Side-chain changes in a minibinder against acireductone dioxygenase

A tryptophan on a strand of Pseudomonas aeruginosa acireductone dioxygenase offers a binder both a broad ring to pack against and a backbone to pair with. Here a 64-residue minibinder is varied at that site. All structures and outcomes are computed predictions, not measurements.

Target sequence: MSSLTVYHENQPEQPLKLLTHAEDIASTLAEVGVRFERWEAAAPIAAGASQDEVIAAYAHEIERLKRERGYITVDVVSLNSDHPQKAELRAKFLDEHRHGEDEVRFFVAGRGLFVLHIEEHVYAVLCERNDLISVPAGTRHWFDMGEHPHFVAVRLFNNPEGWVAQFTGDDIASRFPLLED

Starting binder: GSPEYEIILASSDMSEEDREKAEKEIIEKLKEGEIKTKEDVEKYLKEKYGVNASNSIINLIELN

The two are predicted to dock like this:
């Protein structure tokens, strides 16, 4: 079940909101310029599936996103708990960063914790299969795949630099709750 | 000065030793301008390490 927990950036132990209904999640994120929708991830995809397999299975959804917002670059982050580098990957995605480009993520399998830091608040979104989340360029964020990762996310960016991010240098992610199994 | 980089590189096709070596090599080539795009990294990995890009996670972090 997808969820949104909202915190003040200085109060990681005191949630301001905890939302579990998609409409409430979407309306709350919309107030801060973040798109959240439920799409249908109908094609069966195993966590850890190759990029080629995922792109082929979701070609229609990818083409729709390219048409809607001018996204041009596509990649896939796909991981299961057997991956030998899961701990190193988790650590790198947990550091707060930003992209210079608009980004959308479409979850087609499993789940992950996508955390947004906007103004003085932190928006921890537990994203699951069917969830689509889009953030404006420059939004501070991190991603926690969990100790036992199990997810596939299709990412789209509006220019070819989407594979590049910039660390903010802030260790804020270390102060907020991690994704628990 | 040259940009500072960190790379996220994961592949089930690579040993930990090869991954660490490749990371250092790719960072140096980025600093020198020999590698500029994600596609350049994918090509390098395939040619030198036999790594299939479709089984890899490749992201670049620029440090200020």
């Amino acid at each position: 079940m997808s969820s949104l927990t909202v915190y003040h950036e200085n109060q990681p132990e005191q949630p301001l909101k905890l939302l579990t209904h998609a409409e409430d999640i979407a309306s709350t994120l919309a107030e801060v310029g973040v798109r959240f929708e439920r799409w249908e991830a109908a094609a069966p995809i195993a966590a850890g599936a190759s990029q080629d397999e995922v792109i082929a299975a979701y070609a229609h959804e990818i083409e729709r996103l390219k048409r809607e917002r001018g996204y041009i670059t596509v990649d896939v982050v796909s991981l299961n708990s057997d991956h030998p580098q899961k701990a190193e990957l988790r650590a790198k995605f947990l550091d707060e960063h930003r992209h210079g480009e608009d980004e959308v993520r479409f979850f087609v399998a499993g789940r992950g914790l996508f955390v947004l830091h906007i103004e003085e608040h932190v928006y921890a979104v537990l994203c699951e299969r069917n969830d689509l989340i889009s953030v404006p360029a420059g939004t501070r964020h991190w991603f926690d795949m969990g100790e036992h990762p199990h997810f596939v996310a299709v990412r789209l960016f509006n220019n070819p630099e989407g594979w590049v991010a910039q660390f903010t240098g802030d260790d804020i992610a270390s102060r907020f709750p991690l994704l628990e199994d | 000065g040259s940009p500072e980089y960190e790379i996220i590189l994961a592949s089930s096709d690579m040993s930990e030793e090869d991954r660490e070596k490749a990371e250092k090599e790719i960072i140096e080539k980025l600093k020198e301008g020999e590698i500029k795009t994600k596609e350049d990294v994918e090509k390098y990995l395939k040619e030198k390490y036999g790594v299939n890009a479709s089984n890899s996670i490749i992201n670049l972090i620029e440090l200020n």

In the starting model, the binder's second strand pairs with target W163 and A165, while its first strand lies along target Q85, L89, K92 and F93. Each mutant is made from, and compared with, the best design so far, called the parent sequence. Changed residues always belong to the binder.

K38->Y + I58->H probably leaves the binder holding the target far less tightly. In the parent sequence, K38 on the second helix forms a salt bridge with target D75, and both it and second-strand I58 rest against target W163. The mutant cannot be placed reliably, and either the lost charge or the more polar histidine could be responsible.

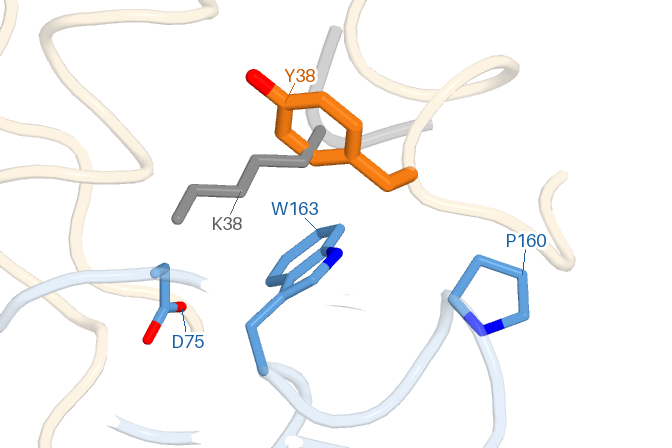
K38->Y is shown with target D75, P160 and W163, the old side chain in gray, the new in orange and target residues in blue. Only one of the repeated predictions is pictured each time, with dashes for its possible hydrogen bonds; a bond that most other predictions lack is treated as absent in the text.

Once A10->S + E62->K is introduced, the modelled interaction persists essentially unaltered. On the first strand, serine keeps alanine's contact with target L89 and hydrogen-bonds to H83 and Q85. On the second, lysine extends the backbone pairing to target F167. Bonds from binder S11 and S54 to target Q85 and Q51 disappear, perhaps offsetting these gains, and neither change is kept.

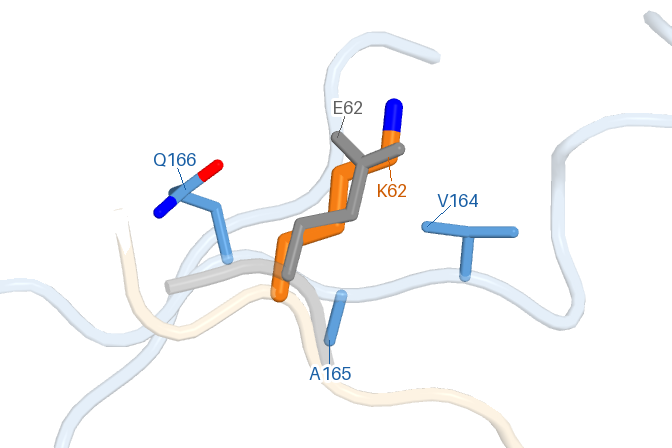
E62->K is shown with target V164, A165 and Q166.

I57->M merits a look because it is predicted to impair binding. This second-strand isoleucine sits against target L89, and with methionine no dependable pose emerges. Both are hydrophobic, so the compact, branched shape may be what matters.

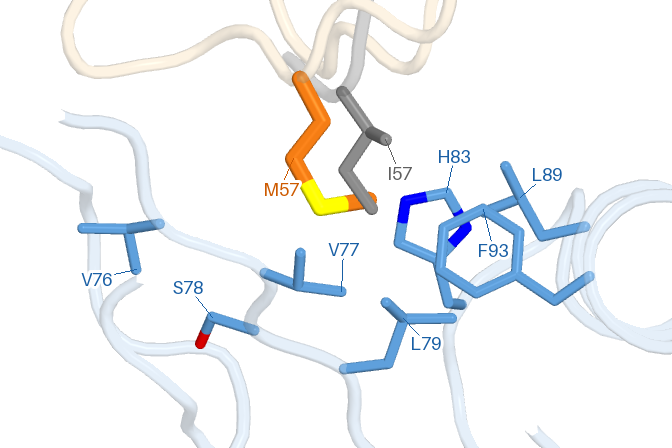
I57->M is shown among target residues including V77, L79, L89 and F93.

As a result of K38->R, predicted affinity is lost. Arginine preserves the charge, yet the binder's placement becomes uncertain. Its broad guanidinium group may be less able than lysine to reach target D75 while lying against W163.

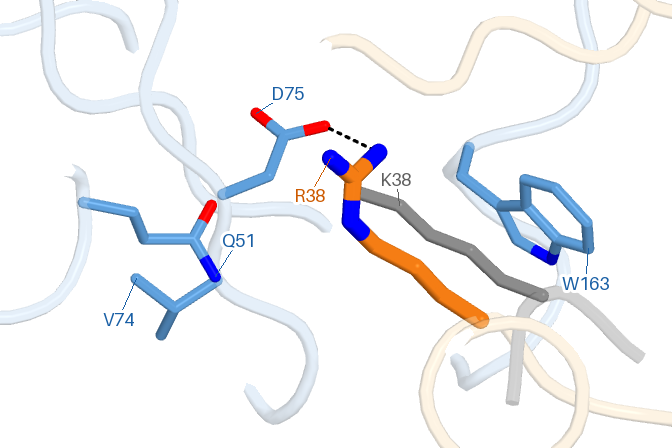
K38->R is shown with target Q51, V74, D75 and W163.

Computed affinity after K38->L + I57->Y stands far below that of the parent sequence. Leucine cannot form the salt bridge to target D75, and tyrosine brings a bulky ring where isoleucine meets target L89. No trustworthy pose results, and the two effects cannot be separated.

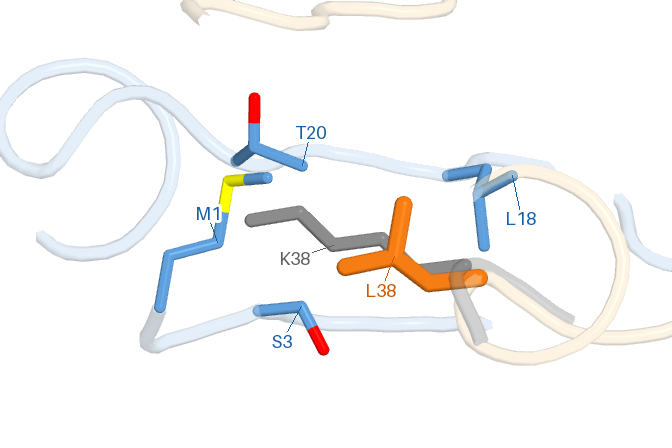
K38->L is shown with target M1, S3, L18 and T20, the old binder laid onto the new pose.

I58->L probably leaves the binder gripping the target less tightly. Moving a single methyl branch may spoil the fit that isoleucine makes with target W163, although the mutant's pose is too uncertain to confirm this.

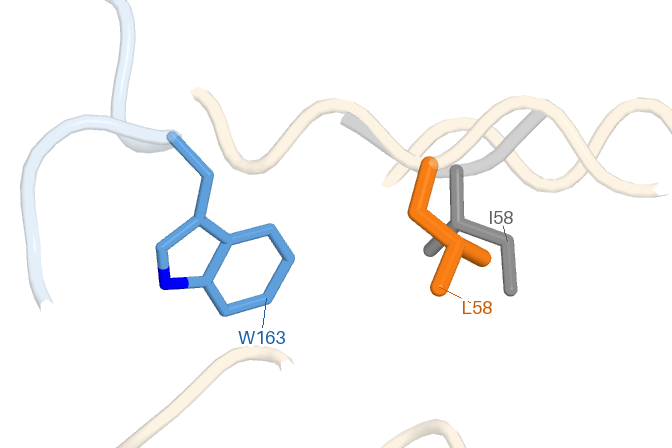
I58->L is shown with target W163.

Once I8->F + N59->M is introduced, the predicted interaction strengthens. First-strand I8 touches target K92 and F93, whereas phenylalanine lies across E88, L89 and K92. On the second strand, methionine trades asparagine's hydrogen bonds to target R155 and the W163 backbone for packing against K92, F93, A165 and F167. This largely nonpolar patch plausibly prefers a hydrophobic partner, though neither change is tested alone. Both enter the parent sequence.

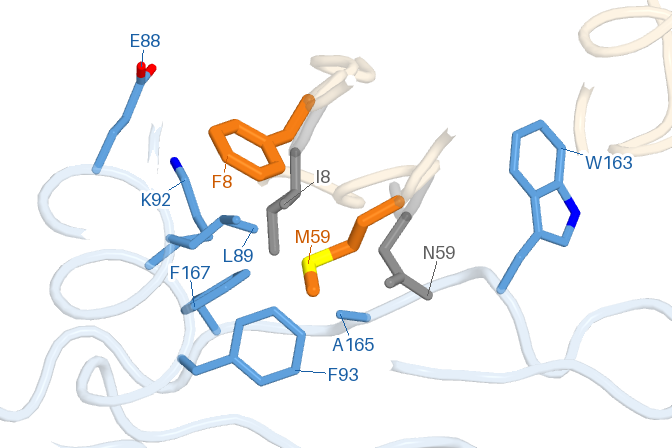
I8->F + N59->M is shown with target E88, L89, K92, F93, W163, A165 and F167.

V41->F deserves attention because it greatly impairs modelled binding. Valine on the second helix nestles against target W163, but the larger phenylalanine only grazes it. Backbone bonds to target Q85 and Q51 are lost as other contacts form, suggesting that accommodating the ring disturbs the wider interface.

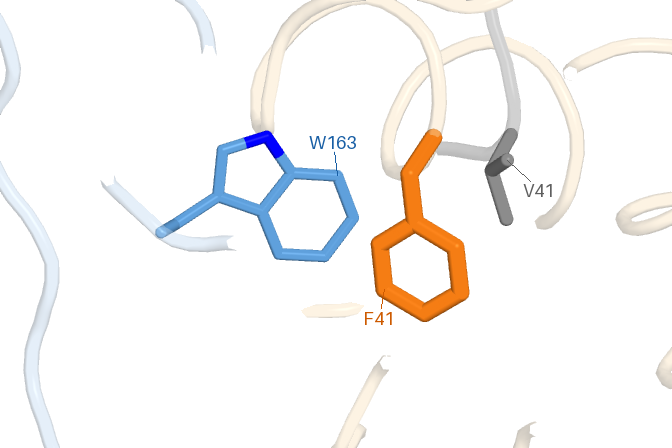
V41->F is shown with target W163.

As a result of S12->P + S54->N, predicted affinity is gained. Both positions lie in loops. Proline settles against target H83 and P84, which serine scarcely reaches, and may also stiffen its loop. Asparagine keeps the hydrogen bonds to target Q51 and D52, while its packing moves from Q51 to S50 and D52. Either could supply the benefit, and both are carried forward.

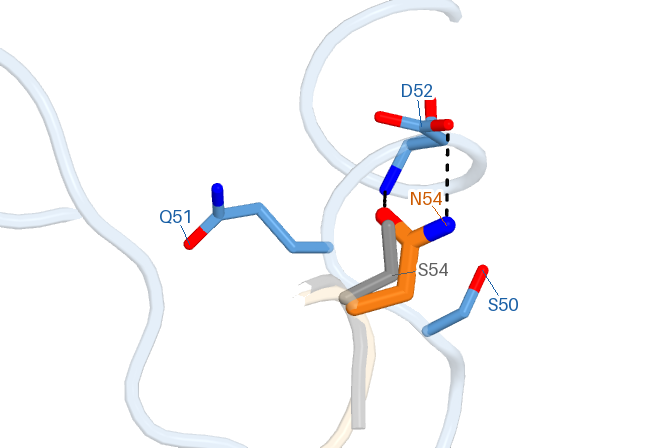
S54->N is shown with target S50, Q51 and D52.

Expected affinity after P12->F + E62->L stands below that of the parent sequence. Phenylalanine gives up proline's hold on target H83 and P84 and finds no lasting partner. Leucine loses glutamate's hydrogen bond to target Q166 but adds backbone pairing with F167. Binder N54 also loses bonds to the target backbone, so poorer loop contacts are a plausible cause.

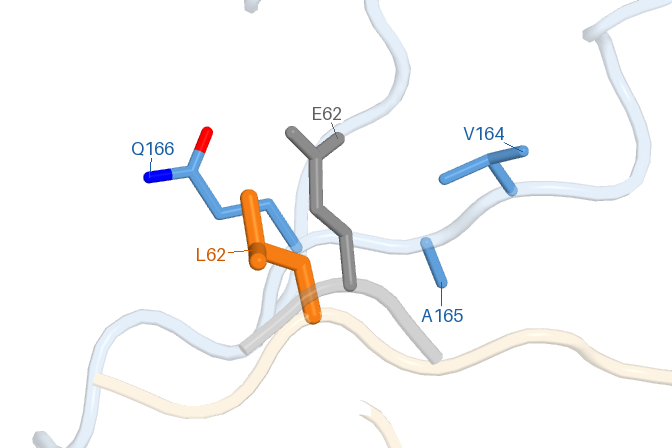
E62->L is shown with target V164, A165 and Q166.

M59->P + E62->V probably leaves the binder attached far less tightly. The pose shifts, taking position 59 from the patch around target F93 and F167 to D75, V76 and V77, while valine still pairs with target A165. Proline lacks an amide hydrogen and suits strands poorly, making it the likelier cause.

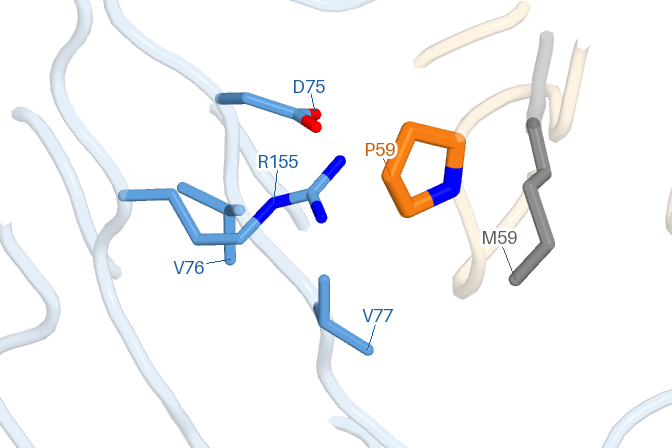
M59->P is shown with target D75, V76, V77 and R155, the old binder laid onto the new pose.

Once R19->K + K36->V is introduced, the computed interaction weakens. On the first helix, lysine retains arginine's salt bridge with target E88 but not its packing against Q85, and binder L9 loses its backbone bond to that glutamine. Loop position 36 only brushes target W163 before and after, which points tentatively to position 19.

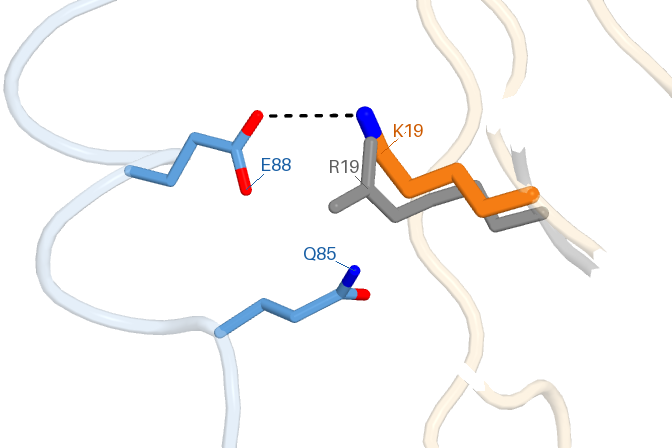
R19->K is shown with target Q85 and E88.

E62->V alone merits a look because it is predicted to improve binding. Valine forfeits the hydrogen bond to target Q166 but still lies against it, and pairs with the backbone of F167 as well as A165. Binder E6 and L63 gain contacts with target K92 and F167 respectively, although binder M59 loses some packing. Lysine and leucine make the same extra pairing in double mutants that bring no gain, so valine's preference for strands may also matter. The change joins the parent sequence.

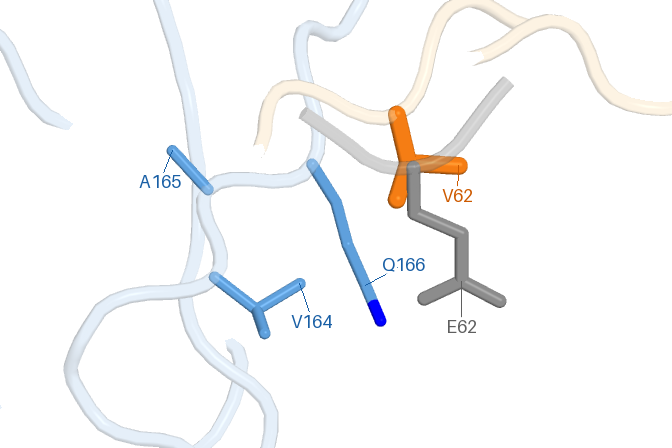
E62->V is shown with target V164, A165 and Q166.

As a result of P12->K + D13->V, much predicted affinity is lost. The binder adopts a different pose, and lysine has nothing to replace proline's contact with target P84. Neighboring loop position 13 makes no persistent contact in either form. Losing proline is a reasonable explanation, though valine could also reshape the loop.

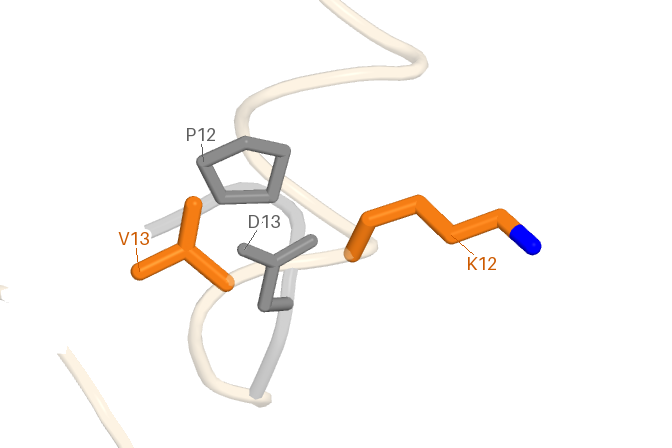
P12->K + D13->V is shown with the old binder laid onto the new pose and no target residue near enough to draw.

Modelled affinity after S11->Q + I58->M stands about level with that of the parent sequence. Loop position 11 bonds to target Q85 through its backbone, which glutamine does too. Methionine preserves the packing against target W163, perhaps flexing into a fit unavailable to leucine. Neither change is kept.

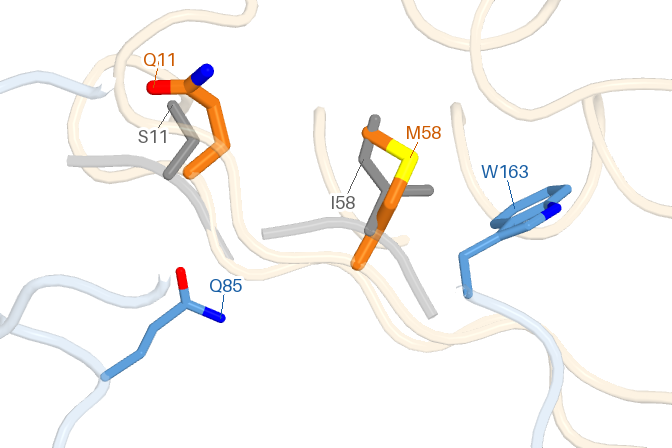
S11->Q + I58->M is shown with target Q85 and W163.

The best design overall carries I8->F + S12->P + S54->N + N59->M + E62->V. It is predicted to bind far better than the starting binder, with moderate confidence in the modelled interface.

Final binder: GSPEYEIFLASPDMSEEDREKAEKEIIEKLKEGEIKTKEDVEKYLKEKYGVNANNSIIMLIVLN

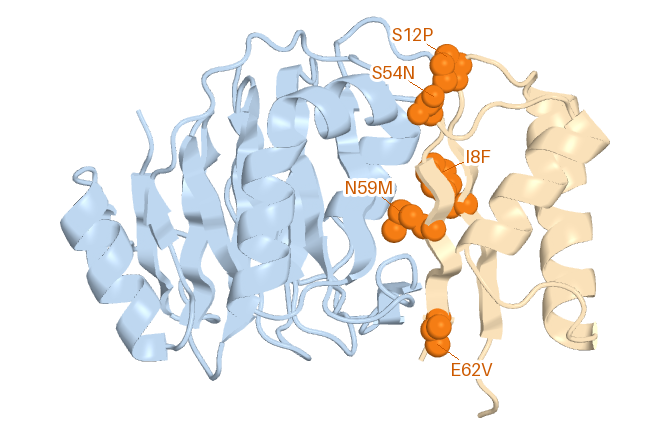
The final complex is shown with the target in pale blue, the binder in pale orange and side chains that differ from the start as orange spheres.

The predictions favor a binder whose second strand pairs with target W163, A165 and F167 through L60 and V62, with valine preferred to glutamate at 62. Around target W163 they favor a small hydrophobic residue at binder position 41, isoleucine or possibly methionine at 58, and lysine at 38, which also reaches target D75. The target helix spanning E88 to F93 suits nonpolar partners, here binder F8, I57 and M59. At the margins, binder P12 meets target P84, binder R19 engages target Q85 and E88, and binder N54 bonds to target Q51 and D52. The gains from F8 with M59, and from P12 with N54, are seen only as pairs.

The predictions disfavor an aromatic ring at 41 and, on the evidence of double mutants, proline at 59 or its removal from 12. Even conservative changes call for caution, since arginine at 38, methionine at 57 and leucine at 58 each lower predicted affinity on their own.